# Designing a nanobody against ribosomal protein bS6

Target, bacterial small ribosomal subunit protein bS6: MRYYETIFIVHPNLNEEECKEVVRKFGGLLERYKGALVKVEEWGNQRLAYQVKKSDRGHFVLMGFCADPGLVPEFERDLKLDDRVLKFQTVKVSDHADPNEMIQKQNEGKKQEVSEAPAALPSEVPAEQPAEEVKADVRQE

Starting nanobody, numbered sequentially like the target: QVQLQESGGGLVQPGGSLRLSCAASGTLASILLIGWYRQAPGKERELVASILSDGFAAYAESVEGRFTISRDNVKNTLYLQMNSLKPEDTAMYYCRDMVRNSWGQGTQVTVSS

Backbone model:
Amino acid sequence: MRYYETIFIVHPNLNEEECKEVVRKFGGLLERYKGALVKVEEWGNQRLAYQVKKSDRGHFVLMGFCADPGLVPEFERDLKLDDRVLKFQTVKVSDHADPNEMIQKQNEGKKQEVSEAPAALPSEVPAEQPAEEVKADVRQE
Amino acid sequence: QVQLQESGGGLVQPGGSLRLSCAASGTLASILLIGWYRQAPGKERELVASILSDGFAAYAESVEGRFTISRDNVKNTLYLQMNSLKPEDTAMYYCRDMVRNSWGQGTQVTVSS
């Protein structure tokens, strides 16, 4: 499989539940087309540089997914036909990807994002190491 | 992992202008969505502007009409032109590959009277 990333912009007049329905629809289409959804991120409403379909705002949604190349044209056709979608764009990120590895990288990326903030991670890591002191009777050196 | 390096920050008076630059170590054109974030003291990071690989830009309401994001795929550089700067624009500004969650190290912008 290959790894793709699609951004699509949802009409801002949708409430939270309606936006979740759009996300569920396109996540479900990826599965129906035998793709594997790796991540979904919602970036919130942002003002657009110019109007798209008479809207000057939009709700940005990112989907990362693994698929065979034949999926992407079908997925984009469905995005184009949905009036709730103002704009979309897809890029191929990798020619060879394993869905399980990509999901693991997503989980590690969340930890790295926390680490990049000058944050509590160093204090949390040392706290986990006292468990090795509790296992002092198992230190077999 | 794409490395991002910001520059162009500094001290400026209210009403002034700055242009921030973000140099990408890889091919900028292959980055689907890239943007500028800022973090003021005591606040969370906020998205300021973003730009798709085809040049389509979006902005936070707080900077609408004052800031312009652009990308130069030949120079592999993302720009943020900041005009009519206000004291509330004072923050550390970060470039982010929003798809791969890669951050630059940041550049400080200080607007003081």

All structures and changes in binding were computed, not measured.

## Mutant 1: Phe56 to Tyr

This swap added a hydroxyl to the binder's Phe56, in CDR2, whose contacts were unknown because the starting design had no reliable pose. Predicted interaction with the target was about the same. The mutant also lacked a dependable pose, and the starting design remained the parent, the best design so far.

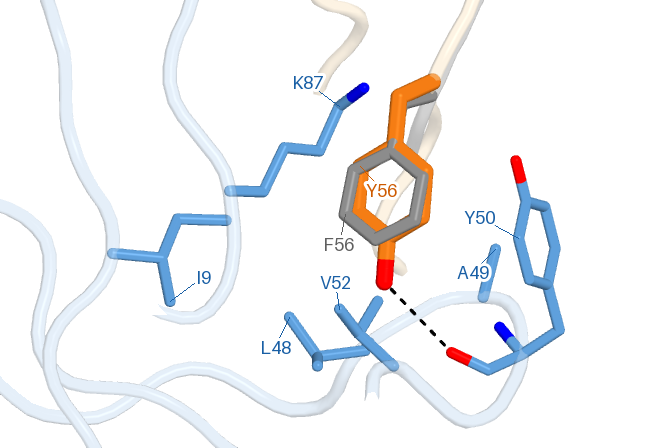
Phe56 to Tyr, with the old side chain gray, the new one orange, and target residues, including Leu48, Tyr50 and Lys87, blue. Throughout, dashed lines are the polar contacts of just the one model drawn; the description keeps to bonds found in a majority of the models.

## Mutant 2: Ala58 to Asn, Met98 to Ile, Val99 to Ile

The binder gained an amide in CDR2 and isoleucines in CDR3, at positions with no established partners. Predicted binding was weaker, and the swaps were dropped. No trustworthy contacts emerged to explain why.

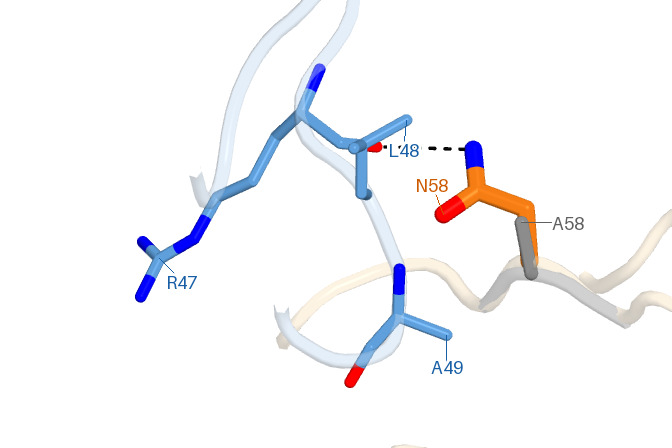
Ala58 to Asn, overlaid, with target Arg47, Leu48 and Ala49.

## Mutant 3: Arg96 to Trp

An aromatic ring replaced the charge of the binder's Arg96, in CDR3, whose partners were likewise unknown. Predicted affinity stayed roughly flat. The pose remained uncertain, and the parent stood.

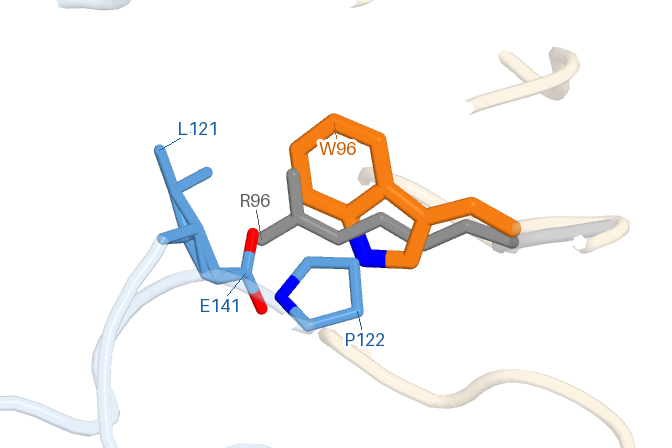
Arg96 to Trp, overlaid, with target Leu121, Pro122 and Glu141.

## Mutant 4: Leu52 to Glu, Phe56 to Glu, Ala57 to Met

In the still unplaced CDR2, acids replaced the binder's hydrophobic Leu52 and Phe56, and Met replaced Ala57. Modelled binding declined, so the parent stayed. Losing hydrophobic surface may have hurt, but there was no reliable pose to confirm it.

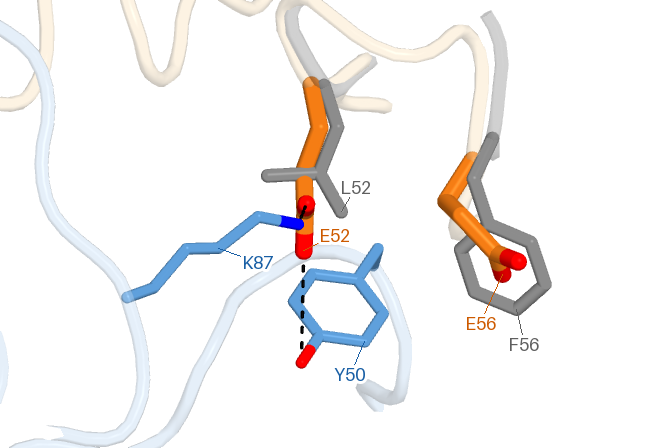
Leu52 to Glu and Phe56 to Glu, overlaid, with target Tyr50 and Lys87.

## Mutant 5: Ser50 to Arg

The binder's small Ser50, in CDR2 and without known contacts, became long and positively charged. This mutant was predicted to bind far better and became the parent. A credible pose appeared, with Arg50 hydrogen-bonding to the backbone of target Arg47 and Ala119 and resting against Ala119 and Leu121. Its reach probably helped settle this arrangement.

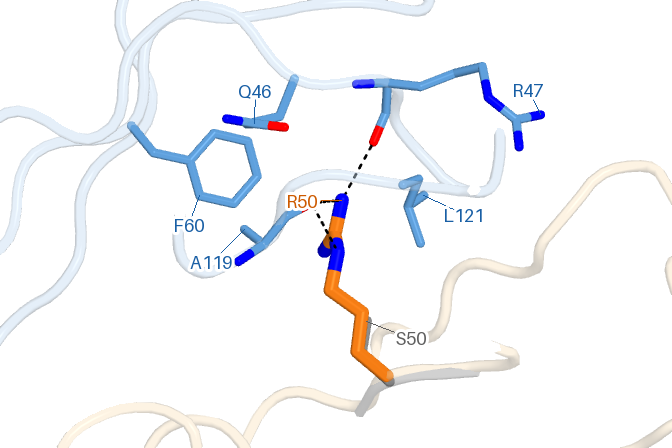
Ser50 to Arg, overlaid, with target Arg47, Ala119 and Leu121.

## Mutant 6: Arg50 to Ser, Asp54 to Gly, Phe56 to Gly

These swaps trimmed CDR2. Besides Arg50's backbone bonds, the binder's Asp54 had formed a salt bridge with target Lys87, and its Phe56 had nestled against target Leu48, Ala49, Tyr50, Val52 and Lys87. Interaction was predicted to be strongly disfavoured, and the mutant was discarded. Lost contacts and glycine's flexibility could each explain why the pose became uncertain.

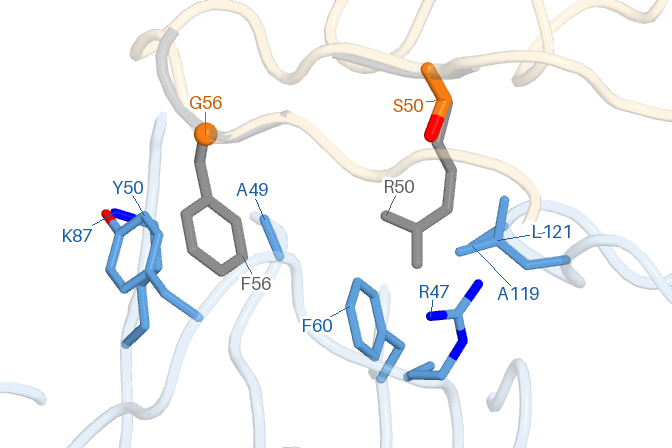
Arg50 to Ser and Phe56 to Gly, overlaid, with target Arg47, Tyr50 and Lys87.

## Mutant 7: Arg50 to Ser, Ser53 to Arg, Phe56 to Leu

The binder's Arg50 and Phe56 shrank again, while Arg replaced its Ser53, which had hydrogen-bonded to target Gln89. Computed binding was much weaker, leaving the parent unchanged. No dependable pose remained, and no swap could be singled out.

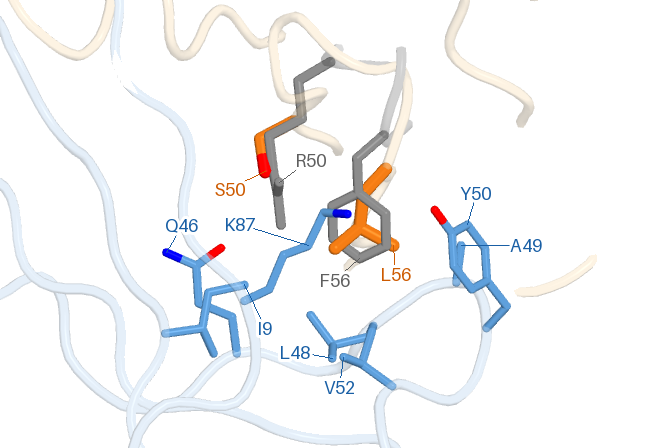
Arg50 to Ser and Phe56 to Leu, with target Gln46, Leu48 and Tyr50.

## Mutant 8: Leu32 to Ile, Ser53 to Arg, Arg100 to Ser

The binder's Leu32, in CDR1, had lain across target strand residues Glu5, Thr6, Ile7, Gln89 and Val91. Its Ser53 had bonded to target Gln89, and its Arg100, in CDR3, had paired with target Glu5. Predicted affinity dropped sharply, and nothing was kept. The pose became unreliable, perhaps through altered packing or lost polar bonds.

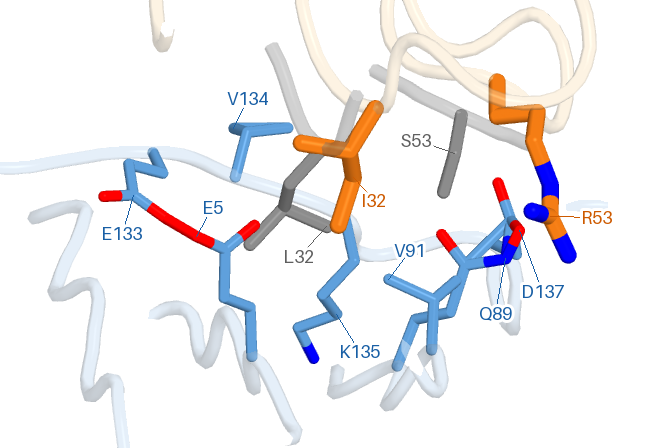
Leu32 to Ile and Ser53 to Arg, with target Glu5, Gln89 and Val91.

## Mutant 9: Val99 to Pro

The binder's Val99, in CDR3, had only grazed target Glu5, Lys39, Trp43 and Leu62. With Pro introduced, modelled binding declined steeply, and the parent stayed. No clear pose survived. Proline restricts the backbone, which may have been awkward in this particular parent.

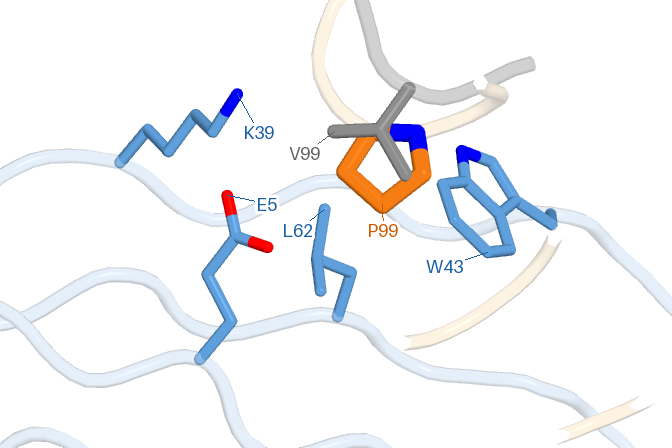
Val99 to Pro, with target Lys39, Trp43 and Leu62.

## Mutant 10: Asn101 to Trp

The binder's Asn101, in CDR3, had hydrogen-bonded to target Glu113. The Trp mutant was predicted to bind far worse and was set aside. Its placement was uncertain, possibly because a bulky ring had replaced a small polar partner.

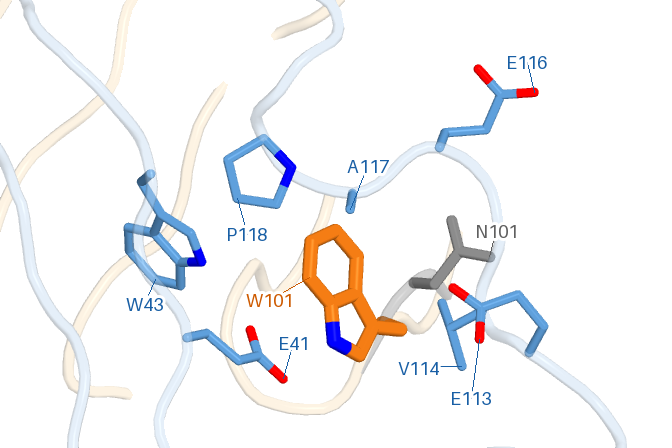
Asn101 to Trp, with target Glu41, Trp43 and Glu113.

## Mutant 11: Ala57 to Thr

The binder's Ala57, in CDR2, had just brushed target Ala49. With Thr, predicted interaction was heavily disfavoured, so Ala stayed. The pose became doubtful, which so faint a contact did not readily explain.

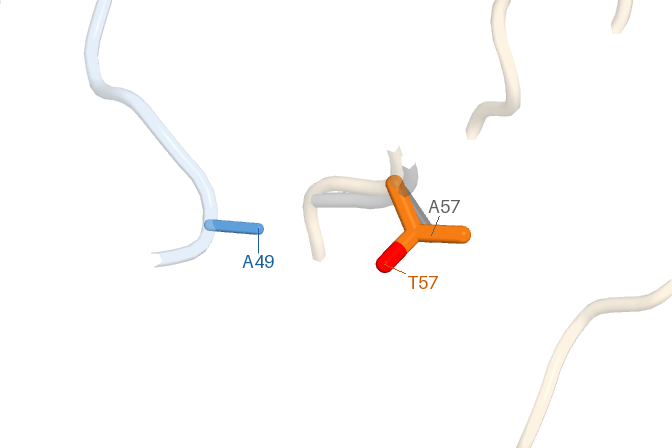
Ala57 to Thr, overlaid, with target Ala49.

## Mutant 12: Leu52 to Phe

The binder's Leu52 had leaned on target Ile7. Predicted binding after the swap to Phe was much weaker, and Leu was retained. The mutant had no reliable pose, suggesting that a rigid ring fitted poorly against the strand.

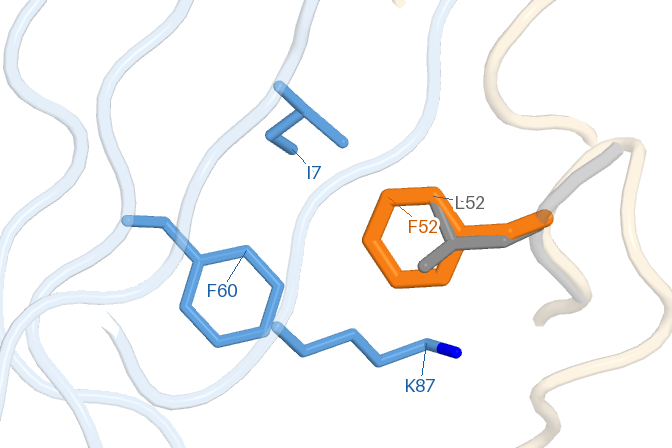
Leu52 to Phe, overlaid, with target Ile7, Phe60 and Lys87.

## Mutant 13: Ser53 to Asp

An acid replaced the binder's Ser53, the hydrogen-bond partner of target Gln89. Computed affinity fell sharply, and the parent stood. New contacts could not be assigned, but another negative charge beside the binder's Asp54 may have been costly.

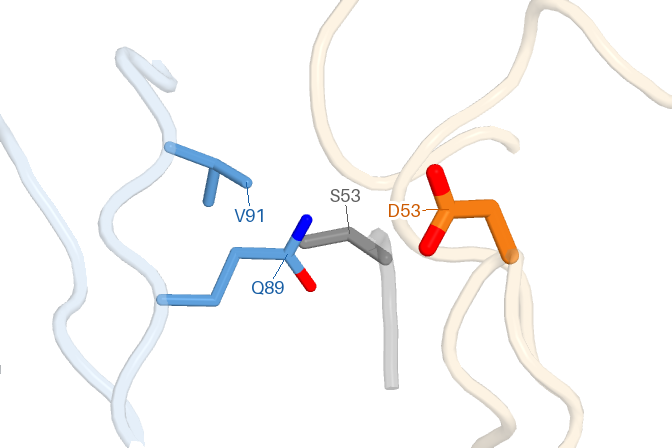
Ser53 to Asp, with target Gln89 and Val91.

## Mutant 14: Leu33 to Met

The binder's Leu33, in CDR1, had rested on target Trp43. With Met introduced, predicted binding improved greatly, making this the parent. The pose shifted: Met33 reached target Ile7 and Phe60 as well as Trp43, and the binder's Val99 settled against that tryptophan. A longer, unbranched chain probably fitted this hydrophobic patch better.

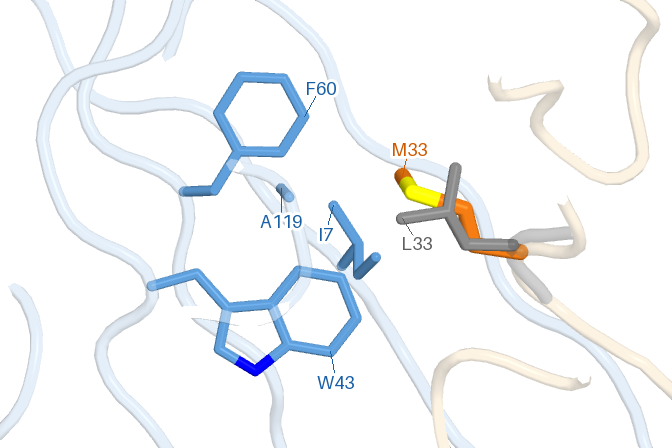
Leu33 to Met, with target Ile7, Trp43 and Phe60.

## Mutant 15: Arg50 to Ser, Leu52 to Ile, Val99 to Pro

The binder's Arg50 had still bonded to the backbone of target Arg47 and Ala119. Its Leu52 had skimmed target Ile7 and Lys87, and its Val99 had lain against target Trp43 and Leu62. The mutant was predicted to bind better and became the parent.

In a shifted pose, Ser50 hydrogen-bonded to target Gln46, and Ile52 fitted against target Ile7, Phe60 and Gln89. Pro99 lay on target Trp43 and made a backbone hydrogen bond to target Lys39. Elsewhere, the binder's Leu47 met target Gln46, its Phe56 reached target Ile9, and its Ala57 paired backbones with target Ala49. The binder's Tyr59 lost a backbone hydrogen bond to target Arg47, and its Glu64 lost a salt bridge to the same residue.

No swap could take sole credit. Ser50 and Pro99 had both appeared in poorer mutants, so their value probably depended on the surrounding residues and pose.

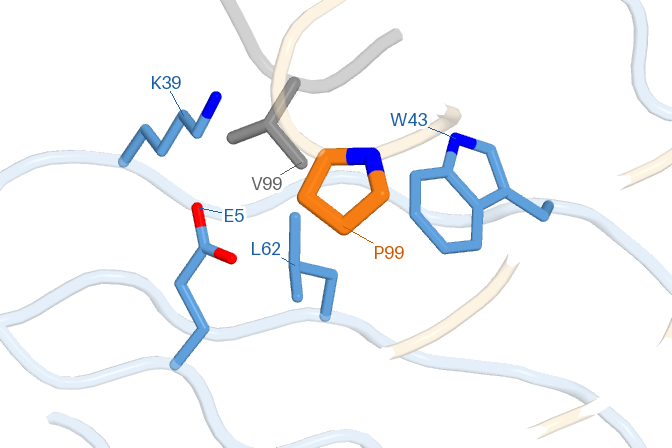
Val99 to Pro, with target Glu5, Lys39 and Trp43.

## Mutant 16: Phe56 to Tyr

The binder's Phe56 now sat among target Ile9, Leu48, Tyr50, Val52 and Lys87. With Tyr, interaction was predicted to be disfavoured, so Phe stayed. Tyr56 kept those neighbours and added a hydrogen bond to the backbone of target Tyr50, but the pose moved. That bond may not have repaid the cost of burying a hydroxyl.

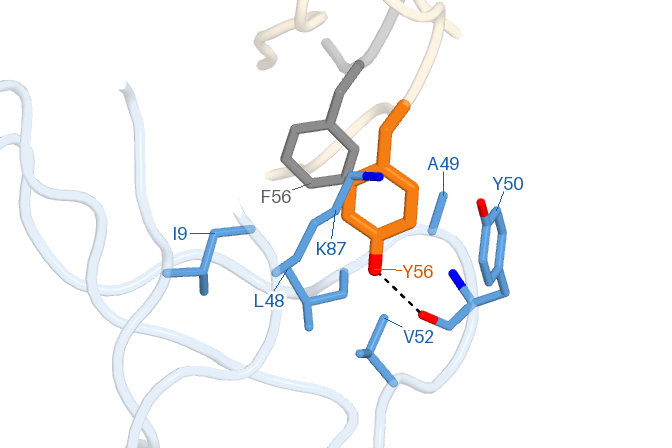
Phe56 to Tyr, with target Ile9, Leu48, Tyr50 and Val52.

## Mutant 17: Leu32 to Tyr, Ser50 to Arg, Asp54 to Asn

The binder's Leu32 had covered the strands around target Ile7 and Val91, its Ser50 had bonded to target Gln46, and its Asp54 had paired with target Lys87. Expected binding was far weaker, and the parent was retained. The pose became unreliable, with crowding and the lost charge both plausible causes.

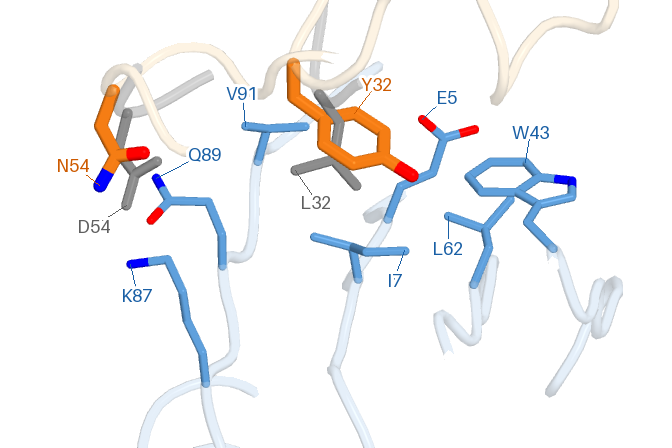
Leu32 to Tyr and Asp54 to Asn, overlaid, with target Ile7, Lys87 and Val91.

## Mutant 18: Phe56 to Glu

An acid replaced the binder's ring amid target Ile9, Leu48, Tyr50, Val52 and Lys87. Predicted affinity went far down, and the swap was dropped. In a shifted pose, Glu56 touched only target Lys87, suggesting that a carboxylate could not replace the hydrophobic packing.

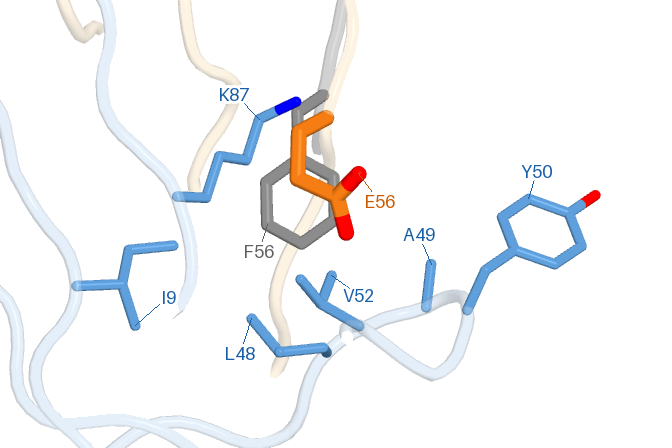
Phe56 to Glu, with target Ile9, Tyr50 and Lys87.

## The final design and what bS6 wants

The best design overall was mutant 15: QVQLQESGGGLVQPGGSLRLSCAASGTLASILMIGWYRQAPGKERELVASIISDGFAAYAESVEGRFTISRDNVKNTLYLQMNSLKPEDTAMYYCRDMPRNSWGQGTQVTVSS

It carried Leu33 to Met, Leu52 to Ile and Val99 to Pro, with position 50 back at Ser. It was predicted to bind far better than the start, through a confidently modelled interface.

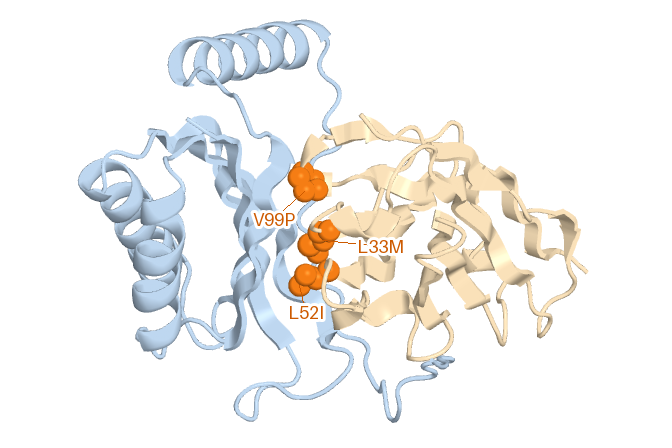
The final complex, with the target pale blue, the binder pale orange, and side chains differing from the start as orange spheres.

The predictions favoured aliphatic binder side chains on the target's strands: Leu32 over target Ile7 and Val91, Met33 across target Ile7, Trp43 and Phe60, and Ile52 against target Ile7 and Phe60. The binder's Met98 and Pro99 also covered target Trp43, while a plain aromatic ring at binder position 56 suited the patch around target Ile9, Leu48 and Tyr50.

Around this core, the favoured design matched polar partners. Its small Ser50 and Ser53 bonded to target Gln46 and Gln89, and its Asp54, Glu61 and Arg100 formed salt bridges with target Lys87, Arg57 and Glu5, respectively, although Arg100 also lay near the like charge of target Lys39. Its Ala57 and Tyr59 paired backbone to backbone with target Ala49 and Arg47.

The predictions argued against Glu or Tyr at binder position 56 and, in an earlier parent, against Phe at 52, Asp at 53, Thr at 57 and Trp at 101. Preferences at 50 and 99 appeared to depend on context, with Ser and Pro favoured only in the company of Met33 and Ile52.